The starting design is a minibinder of 74 residues, set against a DUF2147 domain-containing protein from Phenylobacterium. Its second strand lies alongside a strand of the target, joined to it by backbone hydrogen bonds. All structures and outcomes here are computed predictions, and none comes from an experiment.

Target sequence: MGPLILAAGLALTLQGISAPDYEGIARDSLGAWSFTSGKIEGKGSVKTTSVGTLFDTPTPFNGNPTPVAWATHTVVFDCQAKTATFLSGANYAVGGALINAAQPAPAAPWTDYTSGFRAVAAEVCAMPQP

Starting binder sequence: LSDLPPAEVEEVLVHAAFLVRDPDGSGERERARLYKIRVPRGVSDEEIERAVRQNLSQVRGVDPEAAEIRILRR

This is the structural model for those sequences.
């Protein structure tokens, strides 16, 4: 370990990973992981958090001709009405280049979305308020 | 690391997919994590991957060497 003191020092510089930023809740049958940040804002049955989608195979998504590798959205979950409203977000290509801002979508029932997204909605609505 | 000047730090996004063995041995579940990591500019992909695997080694029931790690953004 003596000759690796510099390398150990560099490894200590990178030790700042204490927790993930997003937890993957479910993989759906369409080959996408659905994630949540778990950092919830809001009051009562209305909760806002960041949601992510990672595609196994980059795919056209949100009207983008450039294949999307992953996307993020700020989503408002109405846990009583069981609806989700997609606000701001971003679409990213393979390698992490920003394609564009994700288009917002009006409130729609959870049943309009994939099983992965529905699992995220259930998890978010089960989380305690901050 | 949080003391580095902004111009000398980059934020990377890393996806890790892995299996988590149930404590009773009944099976395994697919799990995933996304990490946003602030690193000194110029740090290699190998060093980033190693740091993520080290973090995963702390999770019960995970083989960190079997995890699929993808750097999504640099």
């Amino acid at each position: 370990m003596g000759p690796l003191i510099l390398a150990a020092g560099l490894a200590l510089t990178l030790q700042g990973i204490s927790a993930p930023d997003y937890e993957g809740i479910a993989r759906d049958s369409l080959g996408a992981w659905s994630f949540t940040s778990g950092k919830i804002e809001g009051k009562g049955s209305v909760k806002t958090t960041s949601v992510g989608t990672l595609f196994d195979t980059p795919t056209p998504f949100n009207g983008n001709p450039t294949p999307v590798a992953w996307a993020t959205h700020t989503v408002v979950f109405d846990c009583q009405a069981k609806t989700a409203t997609f606000l701001s977000g971003a679409n990213y290509a393979v390698g992490g280049a920003l394609i564009n801002a994700a288009q917002p979508a009006p409130a729609a029932p959870w049943t309009d979305y994939t099983s992965g997204f529905r699992a995220v909605a259930a998890e978010v609505c089960a989380m305690p308020q901050p | 690391l949080s003391d580095l000047p902004p111009a000398e730090v980059e934020e990377v996004l890393v996806h890790a997919a892995f299996l988590v063995r149930d404590p009773d041995g009944s099976g395994e579940r697919e799990r995933a994590r996304l990490y946003k990591i602030r690193v000194p500019r110029g740090v290699s992909d190998e060093e980033i991957e190693r740091a993520v695997r080290q973090n995963l080694s702390q999770v019960r029931g995970v083989d960190p060497e079997a995890a699929e790690i993808r750097i999504l953004r640099r």

Binder A32 and L34 pair with target G24, D21 and Y22, while their side chains meet target Y22, W33 and F35. The binder's first and third strands reach target L54 and W70, and its helix rests against target I17. Substitutions always refer to the binder.

What happens with L34I and L72H? L34 lies against target Y22 and F35, and L72, on the third strand, against target L54 and W70. The pair is predicted to destabilize the complex. No reliable binding arrangement emerges. Isoleucine branches closer to the backbone and histidine is more polar, so either could disturb this greasy patch.

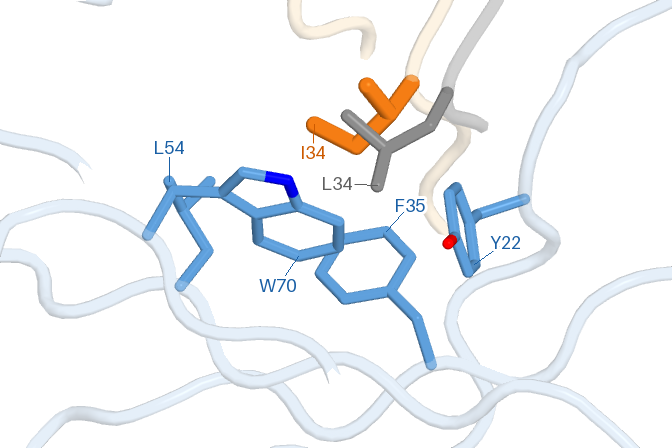
L34I near target Y22, F35, L54 and W70, with the old side chain gray, the new one orange and target residues blue. Each close-up shows one of several predicted models, with close polar atoms joined by dashes; the text counts only contacts that most of the models share.

How does a mutant with L13I and A32L fare? L13, on the first strand, touches target W70, and A32 sits against target W33 and F35. A less stable complex is predicted, and the binder's placement becomes uncertain. Leucine may be too large where the two backbones meet, though L13I could contribute.

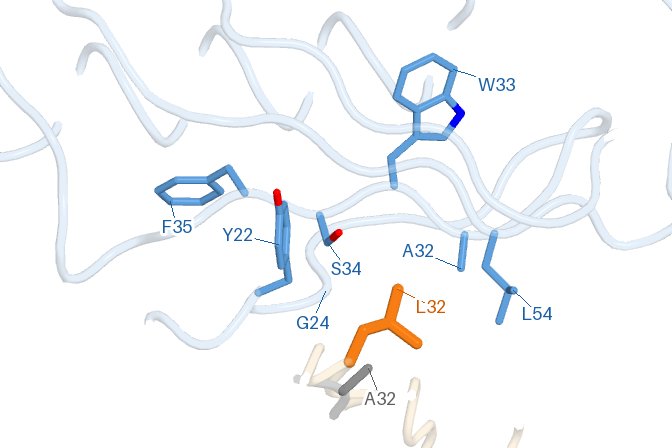
A32L among target Y22, G24, W33 and F35.

What do H15M and R33Y do together? H15, on the first strand, contacts target L54, while R33 rests on target P20 and forms a salt bridge with target E23. They are predicted to stabilize the complex, and both are carried forward. M15 keeps the histidine's partner, and Y33 lies against both of the arginine's. Binder R31 gains a hydrogen bond to the backbone of target I25, while binder L72 leaves target W70. Methionine may suit a leucine neighbor, and a flat ring may suit proline, but their effects cannot be separated.

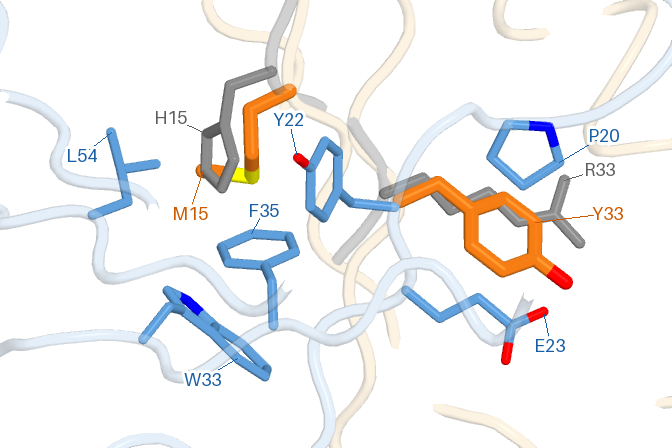
R33Y and H15M with target P20, E23 and L54.

What follows from A32E and Y33R? A32 adjoins target W33 and F35, and Y33 covers target P20 and E23. Compared with the best design so far, this mutant is predicted to destabilize the complex severely. It has no dependable pose. The starting design accommodated R33, so the likelier cause is a charged glutamate pressed against aromatic rings.

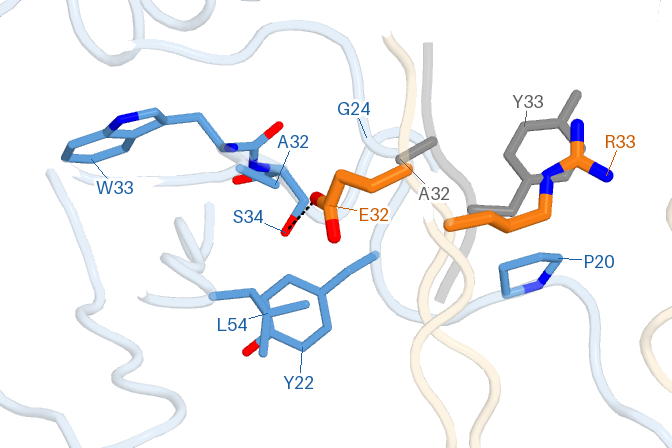
A32E and Y33R near target P20, Y22, G24 and W33.

What about R31M with Y33M? R31 hydrogen-bonds to the backbone of target I25, and Y33 contacts target P20 and E23. The prediction is a large destabilization, with no convincing fit. Methionine offers neither arginine's hydrogen-bond donors nor tyrosine's flat face, and either loss might matter.

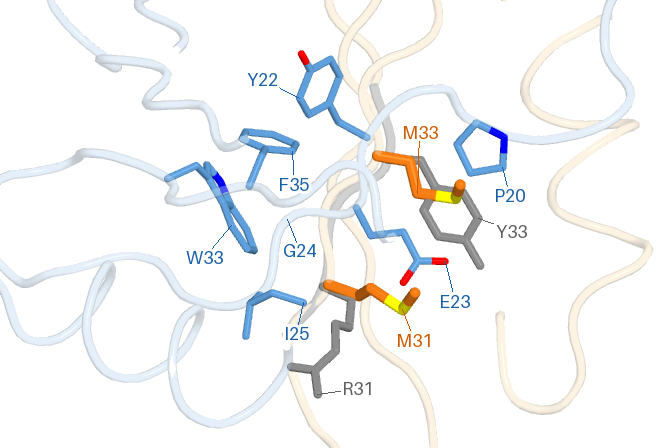
Y33M and R31M laid onto the earlier design's pose, near target P20, E23 and I25.

What does A51W do by itself? In the best design so far, this helix alanine touches target L14. The substitution is predicted to stabilize the complex and is kept. W51 reaches target L12 and S18, and binder M15 adds target F35, although binder N55 loses its hydrogen bond to target I17. The large ring probably covers more of the target's loop than a methyl group can.

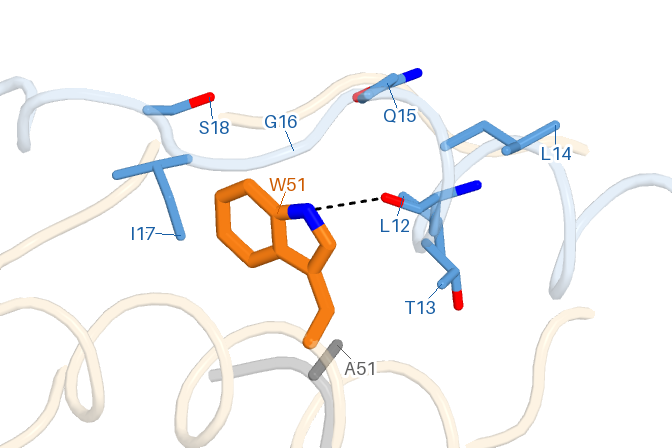
A51W beside target L12, L14 and S18.

How does the complex respond to V43F? V43 sits in a binder loop and touches target A8. Phenylalanine here is predicted to destabilize the complex. It finds no lasting partner, and the binder shifts. Binder E30 and E68 form salt bridges with target R27, while binder R70 trades its bridge with target D56 for a hydrogen bond to the backbone of target F55. The ring may fit poorly where valine sat, and the new polar contacts apparently do not compensate.

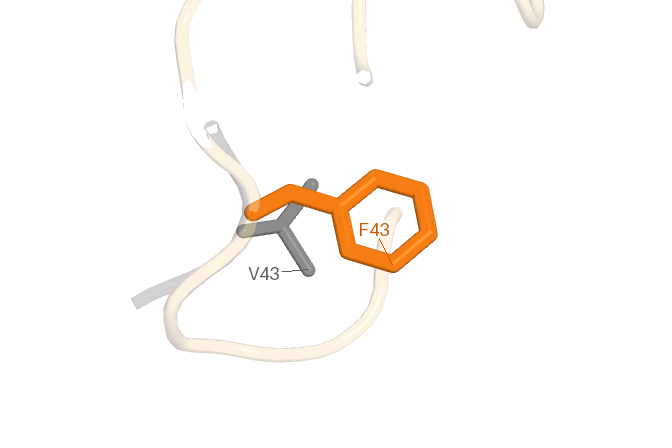
V43F, with the old binder laid onto the new pose and no target residue near enough to draw.

Where do M15F and W51Q lead? M15 contacts target F35 and L54, and W51 contacts target L12 and S18. Together they are predicted to destabilize the complex. The binder moves, F15 adds target W33, and Q51 touches only target L14. Losing tryptophan's broad surface is a plausible cause, though the rigid F15 could also be responsible.

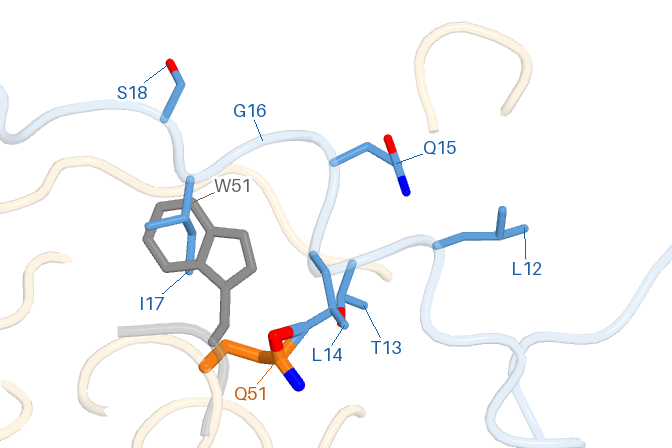
W51Q beside target L12, L14 and S18.

What comes of L34E and L72Y? L34 now nestles among target Y22, F35 and W70, and L72 touches target L54. A sharp destabilization is predicted, and the binder cannot be placed with confidence. Burying a charge among those rings is probably costly, and tyrosine's bulk may add to the problem.

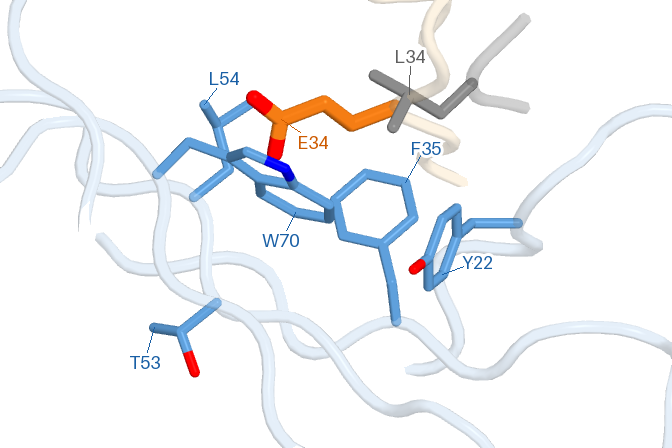
L34E laid onto the earlier design's pose, near target Y22, F35 and W70.

And R31L with P40A? R31 bonds to the backbone of target I25, and P40, farther along the second strand, touches target A8. This mutant is predicted to destabilize the complex greatly. Its position on the target is unresolved. Like methionine, leucine cannot supply that hydrogen bond, though removing proline may also loosen the binder.

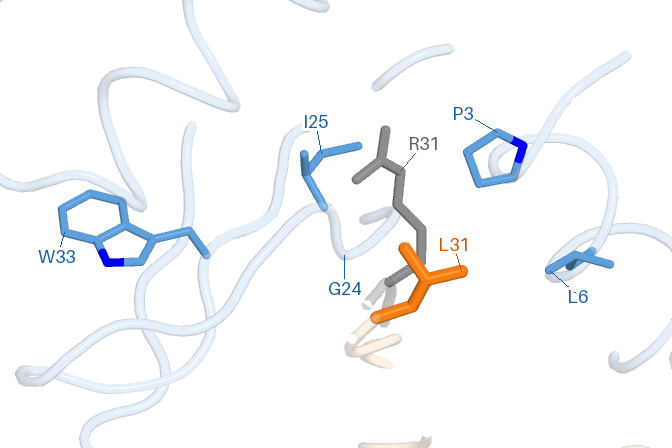
R31L near target G24, I25 and W33.

What is the effect of A32Y and G42D? A32 faces target W33 and F35, while G42, in a loop, has no regular target partner. The complex is predicted to be far less stable, and no trustworthy pose remains. Tyrosine probably crowds the paired strands, although the loop may also need glycine's flexibility.

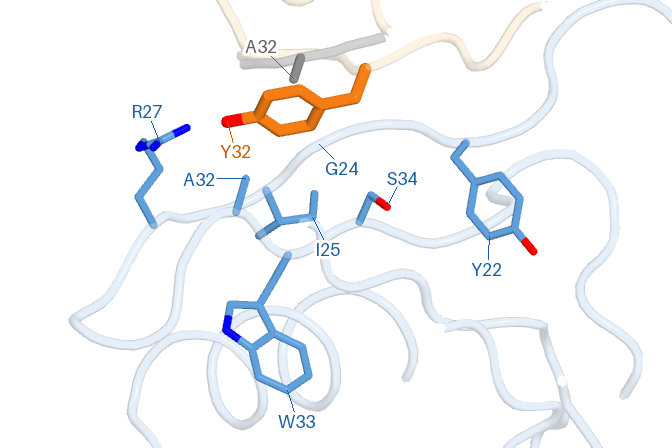
A32Y among target Y22, G24, I25 and W33.

How do L13R and L19N, both on the first strand, play out? L13 contacts target W70, and L19 has no consistent target contact. The pair is predicted to stabilize the complex and joins the best design so far. The binder shifts, and R13 forms a salt bridge with target D21, while N19 stays free of the target. Binder K36 loses its hydrogen bond to target D21, and binder R73 leaves target G96. The charge pairing may help, but neither substitution is tested alone.

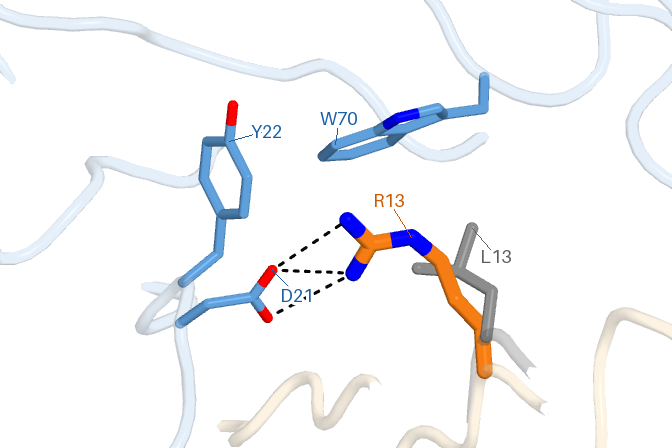
L13R near target D21, Y22 and W70.

What do A32Q and W51A bring? A32 remains against target W33 and F35, while W51 now lies on target L14 and S18 and hydrogen-bonds to the backbone of target G16. They are predicted to destabilize the complex heavily. No credible arrangement is found. Glutamine may overfill the alanine's space, and W51A undoes an earlier gain.

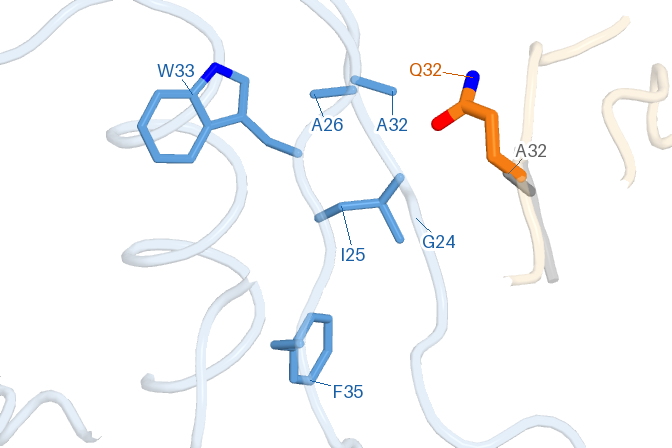
A32Q among target G24, I25, W33 and F35.

What happens when V9I accompanies K36F? V9, on the first strand, has no steady target partner, and K36 only grazes target D21. Predicted stability is essentially unchanged, and neither is kept. I9 remains out of contact, while F36 makes a backbone hydrogen bond to target D21 and lies against target D21, Y22 and W70. The binder shifts and its R13 salt bridge disappears, which may offset the aromatic packing.

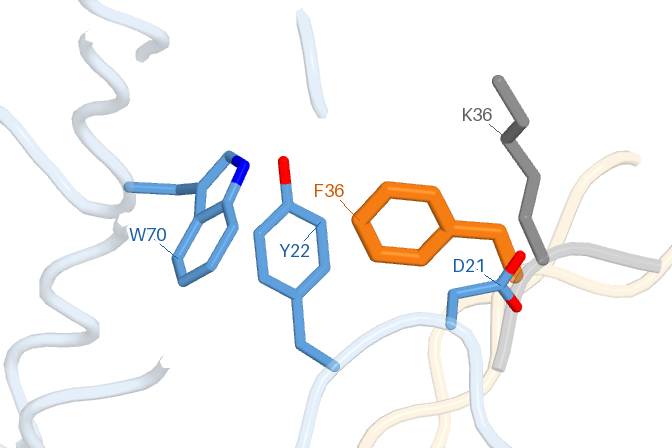
K36F beside target D21, Y22 and W70.

What if K36F comes with L72Q instead? K36 again just brushes target D21, and L72 rests on target L54. This combination is predicted to stabilize the complex, and both are retained. F36 makes the same contacts as in the previous mutant, and Q72 touches target V94. In the shifted pose, binder R13 exchanges its salt bridge for contact with target L54, and binder Y35 leaves target A19 and bonds to the backbone of target S18. The comparison suggests that L72Q helps, alone or with F36, but V9I could have masked a gain.

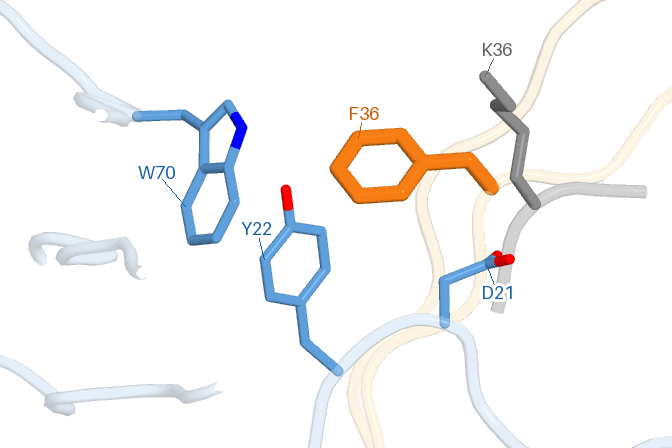
K36F with target D21, Y22 and W70.

How do M15A and Q72F fare? M15 spans target W33, F35 and L54, and Q72 touches target V94. A large destabilization is predicted. A15 scarcely reaches target L54, which F72 now contacts in place of binder R13. Binder L34 loses target W70, and binder Y35 loses its bond to target S18. Alanine probably leaves a hydrophobic gap, though F72 may share the blame.

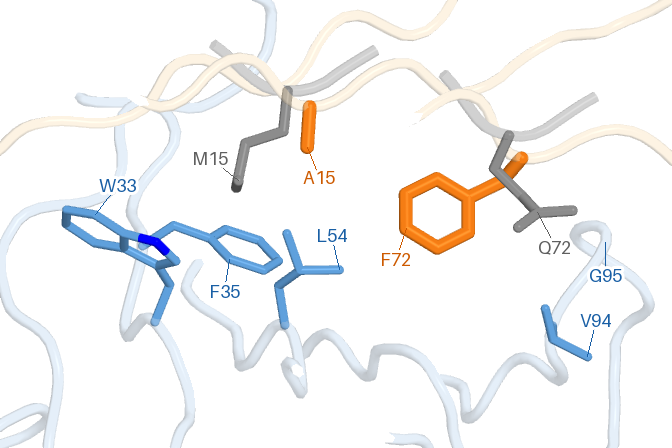
Q72F and M15A near target W33, F35, L54 and V94.

The best design overall carries L13R, H15M, L19N, R33Y, K36F, A51W and L72Q. Its complex is predicted to be far more stable than the starting one, with a confidently modelled interface.

Final binder sequence: LSDLPPAEVEEVRVMAAFNVRDPDGSGERERAYLYFIRVPRGVSDEEIERWVRQNLSQVRGVDPEAAEIRIQRR

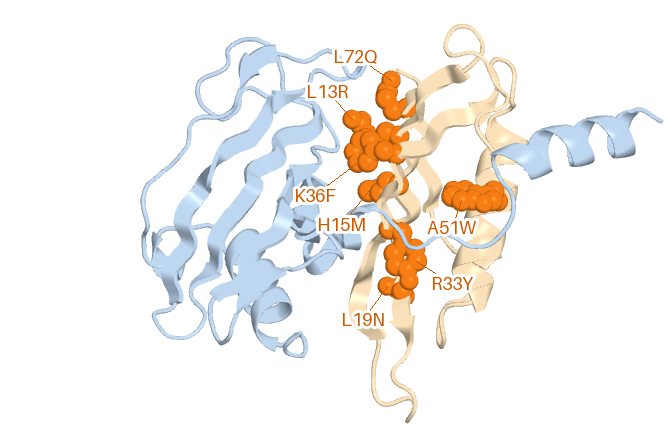
The whole final complex, with the target pale blue, the binder pale orange and side chains that differ from the start as orange spheres.

For this target, the predictions favor a binder strand paired with target D21 to G24. That strand does best with a small alanine at 32, leucine at 34 against the aromatic patch, arginine at 31 to bond with the target backbone, and aromatic rings at 33 and 36. Around it, the favored design has methionine at binder position 15 over target W33, F35 and L54, arginine at 13 and glutamine at 72. Tryptophan at binder position 51, against the target's loop, is the only gain traced to a single substitution.

The predictions disfavor phenylalanine at binder position 43. Less certainly, since these changes come in pairs, they argue against larger side chains at 32, a charge at 34, hydrophobic replacements at 31, rings at 72, and alanine at 15 or 51.